The starting design was an antibody Fv set against the Gfo/Idh/MocA-like oxidoreductase N-terminal domain-containing protein from Streptomyces.

Target sequence: MTGNPNAPLRVALVGYGLAGSVFHAPLIAATEGLTLDTVVTSNEERRAQARAEFPGVRFAASPDELWPRADELDLIVIASPTRPTSDSRRPPSRPVCR

Starting design: VH: EVQLVESGGGLIQPGGSLRLSCAASGFTKRVGIMSWVRQAPGKGLEWVSVIINETITGYADSVKGRFTISRDNSKNTLYLQMSSLRAEDTAVYYCARVKMLAFDYWGQGTMVTVSS VL: DIQMTQSPFTLSASVGDRVTITCRASQSVGFSLNWYQQKPGKAPKLLIYAASHLHSGVPSRFSGSESGTDFTLTISSLQPEDFATYYCQQADLLGFTFGQGTKVEIK

Structure prediction before any mutation:
Amino acid sequence: MTGNPNAPLRVALVGYGLAGSVFHAPLIAATEGLTLDTVVTSNEERRAQARAEFPGVRFAASPDELWPRADELDLIVIASPTRPTSDSRRPPSRPVCR
Amino acid sequence: EVQLVESGGGLIQPGGSLRLSCAASGFTKRVGIMSWVRQAPGKGLEWVSVIINETITGYADSVKGRFTISRDNSKNTLYLQMSSLRAEDTAVYYCARVKMLAFDYWGQGTMVTVSS
Amino acid sequence: DIQMTQSPFTLSASVGDRVTITCRASQSVGFSLNWYQQKPGKAPKLLIYAASHLHSGVPSRFSGSESGTDFTLTISSLQPEDFATYYCQQADLLGFTFGQGTKVEIK
């Protein structure tokens, strides 16, 4: 017996800067079959913004807080706030939601 | 216990078509995101395709336009429709569940041989 | 696209040895780097996800770490069942890349 196969997949978005708040979060929310479940940011202004834009969204201060909740999540989206560098964790130019 | 069982492999000539199936069982929640990963004999692992839901899919460049991933959630079954097969598609094909960007459950694989 | 370079390709070791396998990414992949073990004729199995987190049921002798774009899988004291091939893997939303693999053999 399996769960509801039509329930939206729960997405954790890592980062809520320009790329996260303007591009990734709206795309996730607009995509059929996905729901923005969690925003990973420790910044209180960004949390307040995300809460206003996506009522009911949950938060984590860092990616390490996601792993205990892995059973509650289906997908991670990593939003890069700046141009790529050797240490950047920016998503590739071909992300799922783009 | 969670199980993923692939089937549908076999011997096919270049240019032919084949459909692989993966039956999922034992999940207490929905199966979620599924993927195909292949391994040519004596070689490493190569990602082939992922299905997030019935409308969002991804493919490796090497198979784009030739392979189609799909699923039937009422049967908990994942499919890979392969066409225009080439010798370099010869491999064991695994289905795997994707959770948080990792392949946490794998089937035992089904062998596809593309040979004249 | 991100390229994953594993080293060494082959490693000979004895039971009890400390084994270290390295995976280098062409650019930063952070916590999306995973490690798998595969024995001949068997499917791979997940060992470590998010660079350093042990998957359920994986013995504590396995550990993962990262430094910049270098990722390390360590087996603190090699056991007979650990002779296998190990793969690193990175992922973004629609793309997954495996390293070429490291075969750990009996010395």
């Amino acid at each position: 017996m399996t769960g509801n196969p039509n329930a939206p997949l729960r997405v954790a978005l890592v980062g809520y800067g320009l790329a996260g708040s303007v591009f990734h979060a709206p795309l996730i929310a607009a995509t059929e079959g996905l729901t923005l479940d969690t925003v990973v940011t420790s910044n209180e202004e960004r949390r307040a913004q995300a809460r206003a834009e996506f009522p009911g969204v949950r938060f984590a201060a860092s990616p390490d807080e996601l792993w205990p909740r892995a059973d509650e999540l289906d997908l991670i989206v990593i939003a890069s706030p700046t141009r790529p560098t050797s240490d950047s964790r920016r998503p590739p130019s071909r992300p799922v939601c783009r | 216990e969670v199980q993923l069982v692939e089937s549908g492999g076999g011997l096919i000539q270049p240019g032919g078509s084949l459909r692989l199936s993966c039956a999922a069982s034992g999940f207490t929640k929905r199966v979620g995101i599924m993927s195909w990963v292949r391994q040519a004999p004596g070689k490493g692992l190569e990602w082939v395709s992922v299905i997030i839901n019935e409308t969002i899919t991804g493919y490796a460049d090497s198979v784009k336009g030739r392979f189609t991933i799909s699923r039937d959630n009422s049967k908990n079954t994942l499919y890979l429709q392969m066409s225009s097969l080439r010798a370099e598609d010869t491999a064991v094909y695994y289905c795997a569940r994707v959770k948080m960007l990792a392949f946490d459950y794998w089937g035992q694989g089904t062998m596809v041989t593309v040979s004249s | 696209d991100i390229q994953m370079t594993q080293s060494p390709f082959t490693l000979s070791a004895s039971v009890g040895d400390r084994v270290t396998i390295t995976c280098r990414a062409s650019q930063s992949v952070g916590f999306s780097l995973n490690w798998y073990q595969q024995k001949p004729g068997k499917a791979p199995k997940l060992l470590i996800y998010a660079a350093s987190h042990l998957h359920s049921g994986v013995p504590s002798r396995f550990s993962g770490s990262e430094s910049g774009t270098d990722f390390t899988l360590t087996i603190s004291s090699l056991q007979p069942e650990d002779f296998a091939t190990y793969y690193c893997q990175q992922a973004d939303l629609l793309g997954f890349t495996f390293g070429q693999g490291t075969k750990v053999e009996i010395k």

Binder residues are marked HC (heavy chain) or LC (light chain) and numbered sequentially along each chain; unmarked residues in contacts are the target's. HC Met100 and LC Phe31 lay on a hydrophobic surface around the target's helical Trp67 and strand residue Ile76. HC Ile33 covered Leu9 and Leu75, while HC Arg30 and HC Lys99 formed salt bridges with Asp74. All structures and effects described here came from computational prediction, not measurement.

## Candidate 1: HC Ile33

Asparagine in place of HC Ile33 came out behind the starting design in the prediction. The CDR-H1 isoleucine had rested against Leu9 and Leu75, and a polar amide probably suited those leucines poorly, though the variant could not be placed reliably.

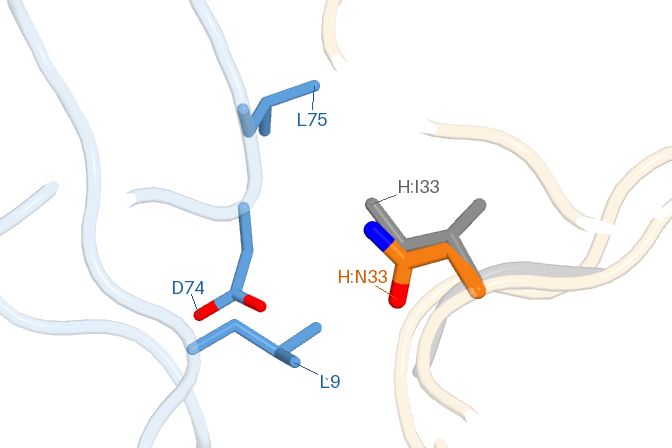
Asparagine (orange) in place of HC Ile33 (gray), overlaid on the earlier pose, with target Leu9, Asp74 and Leu75 in blue. These views use one predicted model apiece and draw its polar contacts as dashes; some don't hold up in repeat predictions, and the text doesn't count them.

## Candidate 2: HC Lys29

Valine in place of HC Lys29 gave a predicted loss. This CDR-H1 lysine had hydrogen-bonded to the backbone of Asp71, which a valine side chain cannot do. That may explain the loss, but the variant's pose was too uncertain to tell.

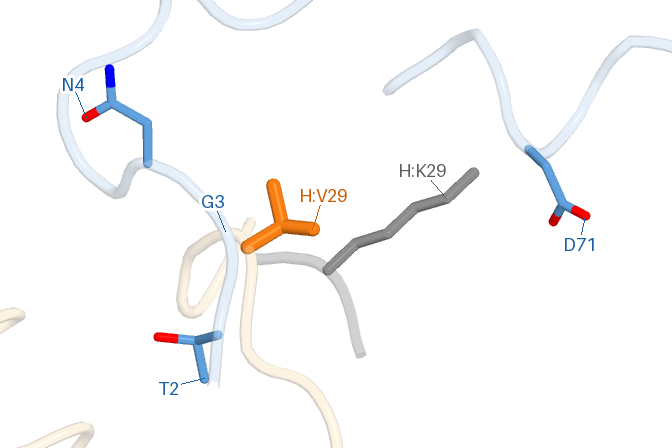
Valine in place of HC Lys29, overlaid on the earlier pose, near target Thr2, Asn4 and Asp71.

## Candidate 3: HC Leu101

Asparagine in place of HC Leu101 produced a large predicted gain and was carried forward. The CDR-H3 leucine had only grazed Leu75 and Ile76, whereas asparagine sat against Ile76 and hydrogen-bonded to its backbone. The amide likely satisfied an exposed polar group on this otherwise hydrophobic strand.

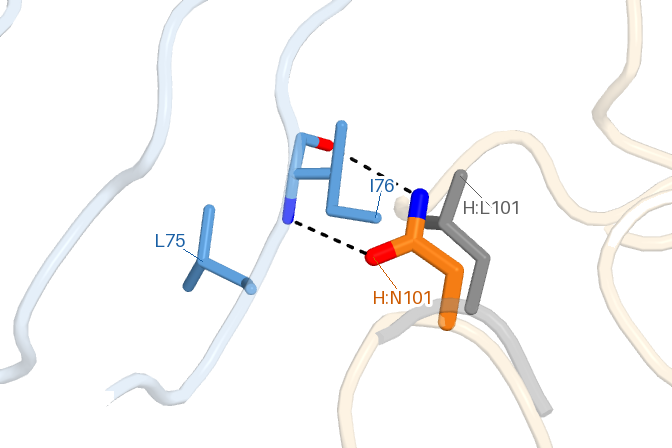
Asparagine in place of HC Leu101, beside target Leu75 and Ile76.

## Candidate 4: HC Arg30 and LC Phe31

Tyrosines in place of HC Arg30 and LC Phe31 came out behind the best design so far in the prediction. In CDR-H1, tyrosine kept only Pro5, giving up the Asp74 salt bridge and backbone hydrogen bonds to Ala7 and Pro8. In CDR-L1, tyrosine retained Pro63 and Trp67 but lost Val14, Ile76 and Ile78. The binder also shifted, breaking hydrogen bonds from HC Lys99 and LC His53. Either mutation, or both, could have been responsible.

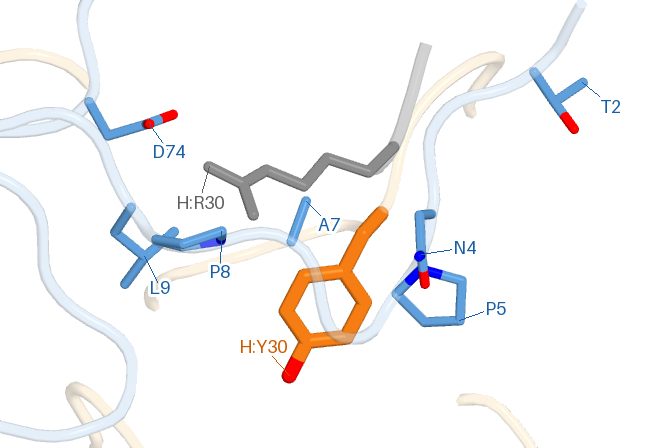
Tyrosine in place of HC Arg30, with target Pro5, Ala7, Pro8 and Asp74.

## Candidate 5: LC Asp92

With leucine in place of LC Asp92, the design came out ahead in the prediction, and the mutation was kept. The CDR-L3 aspartate had lacked a stable partner; leucine reached Ile78 and Pro81, plausibly extending the hydrophobic interface. LC Ser28 also picked up contact with Thr82 and a hydrogen bond to the Pro81 backbone.

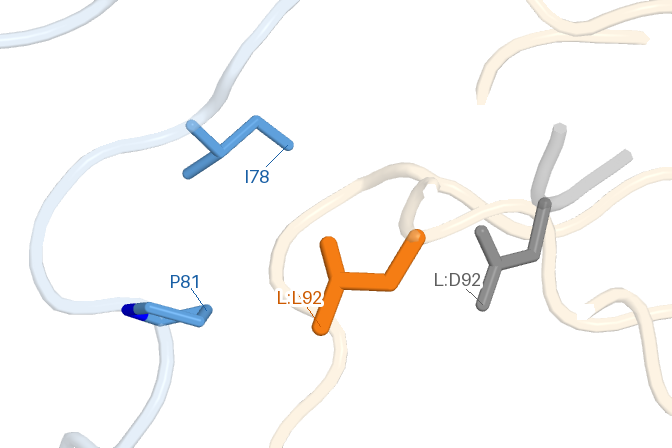
Leucine in place of LC Asp92, beside target Ile78 and Pro81.

## Candidate 6: HC Met100

Leucine in place of HC Met100 left the prediction about level and was not kept. This CDR-H3 position exchanged Leu66 for packing against Ala70, Asp74 and Leu75, while preserving its other contacts and its main-chain hydrogen bond with Asp74. The two similarly sized hydrophobic side chains apparently served equally well.

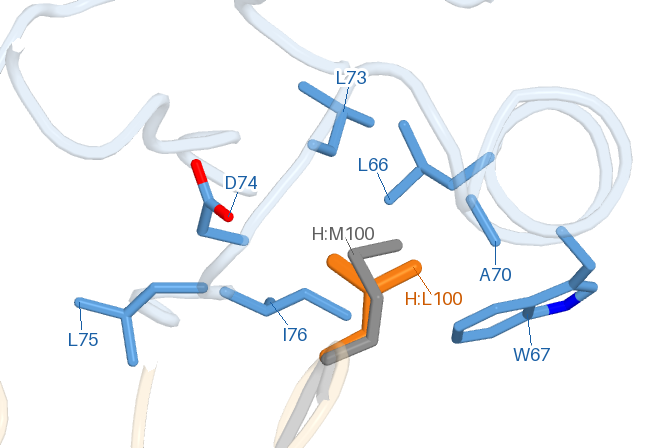
Leucine in place of HC Met100, among target Leu66, Trp67, Ala70 and Ile76.

## Candidate 7: HC Ile56

Valine in place of HC Ile56 made little predicted difference and was set aside. The shorter CDR-H2 side chain left Leu34 and merely brushed Thr31. Leu9 lost contact with HC Ile52 but gained HC Arg30, and HC Asn53 hydrogen-bonded to the Glu32 backbone, so small changes may have cancelled out.

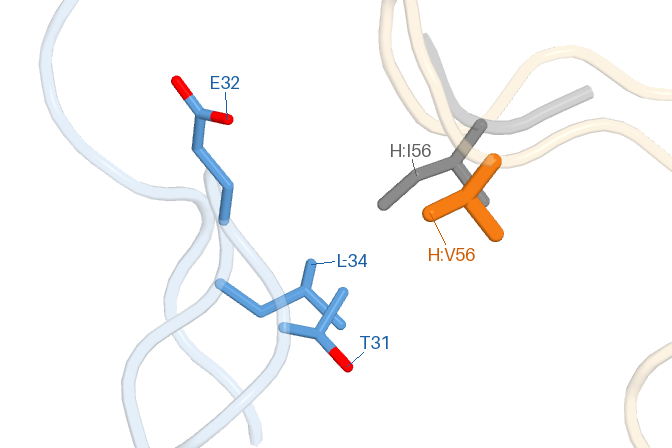
Valine in place of HC Ile56, near target Thr31, Glu32 and Leu34.

## Candidate 8: HC Met100 and LC Ser32

Leucines in place of HC Met100 and LC Ser32 brought a predicted gain, and both were retained. HC Leu100 repeated its contacts from candidate 6. In CDR-L1, serine had scarcely reached Ile78, but leucine settled against both Ile76 and Ile78. Since the HC mutation alone had been neutral, the added LC packing probably supplied the gain, though the two may have cooperated.

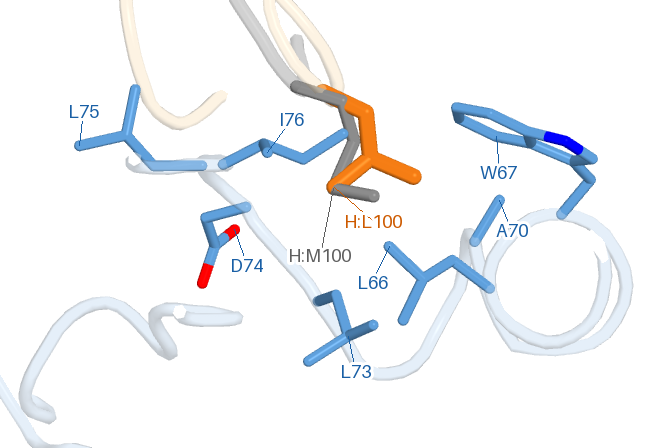
Leucine in place of HC Met100, with target Trp67, Leu73, Asp74 and Ile76.

## Candidate 9: HC Ile56

Valine in place of HC Ile56, tried on the updated design, was about even in the prediction and was not adopted. Packing against Thr31 and Leu34 dwindled to a glancing contact with Thr31, suggesting that this patch contributed little.

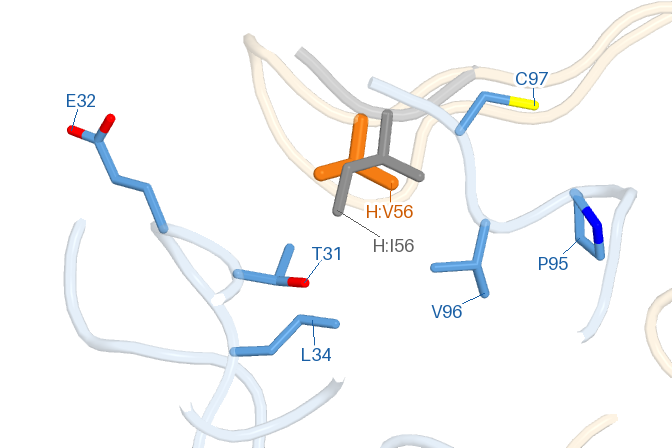
Valine in place of HC Ile56, with target Thr31, Leu34 and Val96.

## Candidate 10: HC Leu100

A predicted loss followed from phenylalanine in place of HC Leu100. The ring reached Leu66 and the main-chain hydrogen bond survived, but packing against Asp74 and Leu75 disappeared. The binder moved, and LC His53 lost its hydrogen bond to Asp64. A site that accepted methionine and leucine was perhaps too tight for a rigid ring.

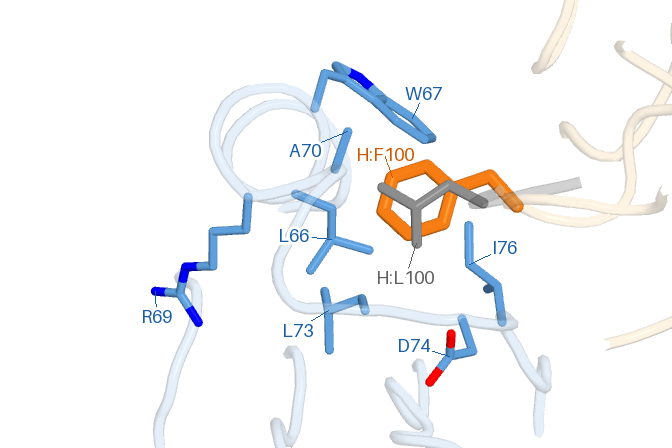
Phenylalanine in place of HC Leu100, among target Leu66, Trp67, Leu73 and Asp74.

## Candidate 11: HC Ile52 and HC Asn53

Leucine in place of HC Ile52, together with arginine in place of HC Asn53, left the prediction essentially unchanged; neither was kept. Both original CDR-H2 residues had only skimmed the target. Leucine now met Leu9, while arginine lay against Asn6, Leu9 and Gly33 and hydrogen-bonded to the Asn6 backbone. Contact with Pro5 passed from HC Asn73 to HC Arg30. The contacts did not explain why this closer fit earned nothing.

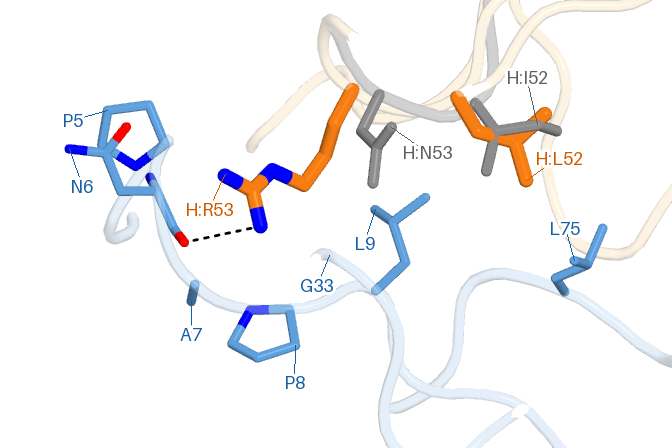
Leucine in place of HC Ile52 and arginine in place of HC Asn53, near target Asn6, Leu9 and Gly33.

## Candidate 12: LC Leu94

Phenylalanine in place of LC Leu94 roughly tied with the best design so far in the prediction, and leucine stayed. Neither residue engaged the target consistently from this CDR-L3 position, so the ring presumably had little to add.

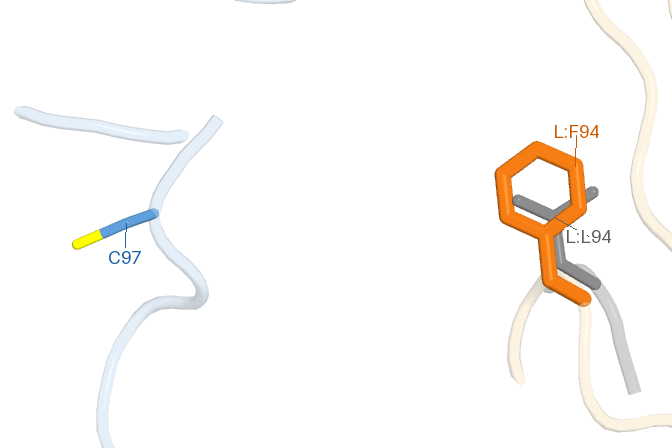
Phenylalanine in place of LC Leu94, near target Cys97.

## Candidate 13: LC Phe31 and LC Thr97

Aspartate in place of LC Phe31, with valine in place of LC Thr97, came out far behind in the prediction. The ring's packing against Val14, Pro63, Trp67, Ile76 and Ile78 vanished, leaving a negative charge near Asp64. As the pose changed, HC Arg30 lost a hydrogen bond to the Asn4 backbone and HC Leu100 its packing against Asp74. LC position 97, in CDR-L3, made no lasting contact either way, so the aspartate was the likelier cause, although it was not tested alone.

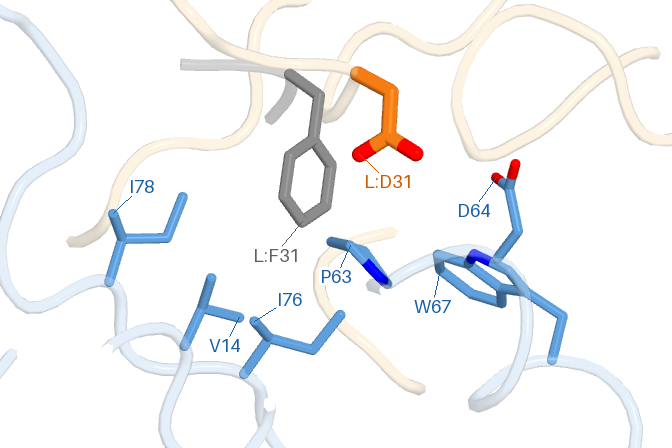
Aspartate in place of LC Phe31, with target Val14, Asp64, Trp67 and Ile78.

## Candidate 14: LC Tyr49

Serine in place of LC Tyr49 had little predicted effect and was not retained. This framework position nearly let go of Trp67, as LC Phe31 lost its Trp67 contact, LC His53 its Asp64 hydrogen bond, and HC Leu100 its Asp74 packing. Why those losses were tolerated was unclear.

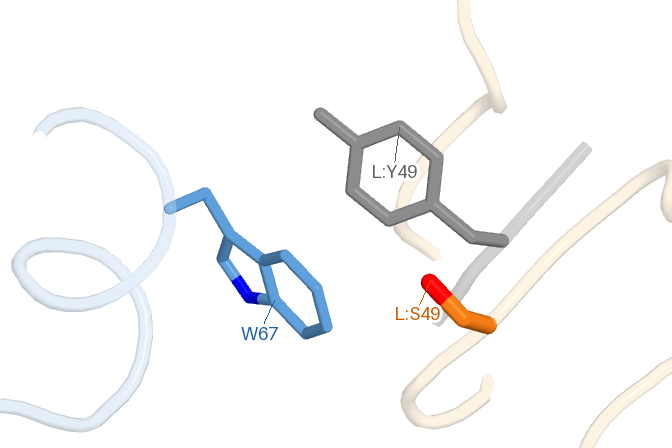
Serine in place of LC Tyr49, beside target Trp67.

## Candidate 15: HC Tyr59

With phenylalanine in place of HC Tyr59, the prediction held about steady, and tyrosine remained. Removing the hydroxyl from this CDR-H2 residue cost only a marginal contact with Arg98, which apparently mattered little.

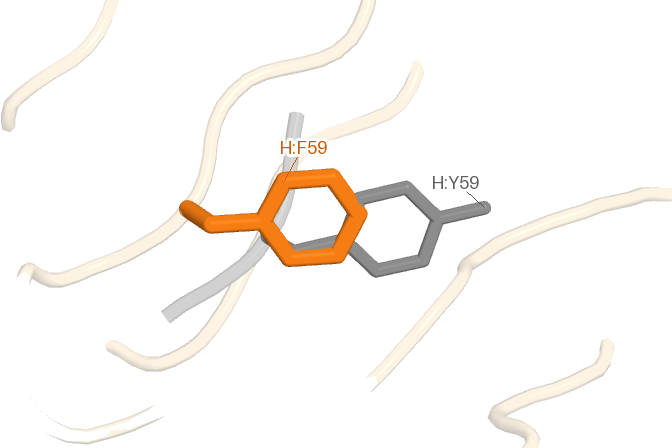
Phenylalanine in place of HC Tyr59, with no target residue near enough to draw.

## The resulting design and what the target favored

Candidate 8 was the best overall, far ahead of the start and with a confidently predicted interface. It carried HC Leu100, HC Asn101, LC Leu32 and LC Leu92.

Final design: VH: EVQLVESGGGLIQPGGSLRLSCAASGFTKRVGIMSWVRQAPGKGLEWVSVIINETITGYADSVKGRFTISRDNSKNTLYLQMSSLRAEDTAVYYCARVKLNAFDYWGQGTMVTVSS VL: DIQMTQSPFTLSASVGDRVTITCRASQSVGFLLNWYQQKPGKAPKLLIYAASHLHSGVPSRFSGSESGTDFTLTISSLQPEDFATYYCQQALLLGFTFGQGTKVEIK

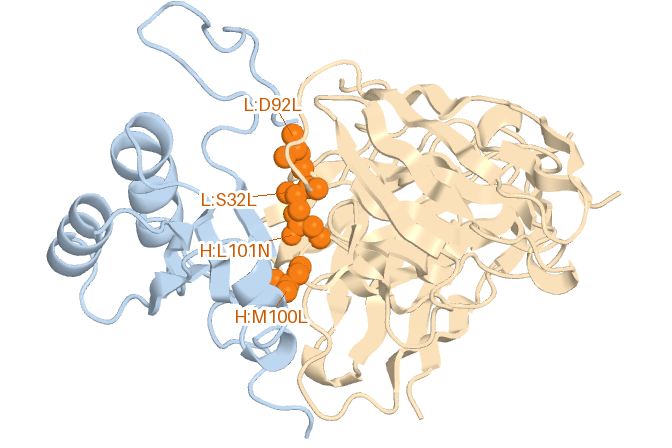
The final complex, with the target pale blue, the binder pale orange and side chains changed from the start as orange spheres.

The predictions favored a binder that met both the backbone and the side chains of the target strand from Leu75 to Ile78. That meant an amide at HC 101 to hydrogen-bond to Ile76, leucine or methionine at HC 100, and leucine at LC 32. Leucine also outperformed aspartate at LC 92, although its contacts were not evident in the final model. Around this core, the predictions supported keeping hydrophobic HC Ile33 and hydrogen-bonding HC Lys29, despite the latter's absence from the final contacts. Paired mutations suggested keeping LC Phe31 on the Trp67 surface and HC Arg30 on Asp74; HC Lys99 also paired with Asp74 but was never varied.

The changes to avoid, by these predictions, were an aromatic ring at HC 100, a polar residue at HC 33, valine at HC 29 and, probably most of all, a negative charge at LC 31. The mutations tried in CDR-H2 and at LC 49 and LC 94 were tolerated but offered no predicted gain.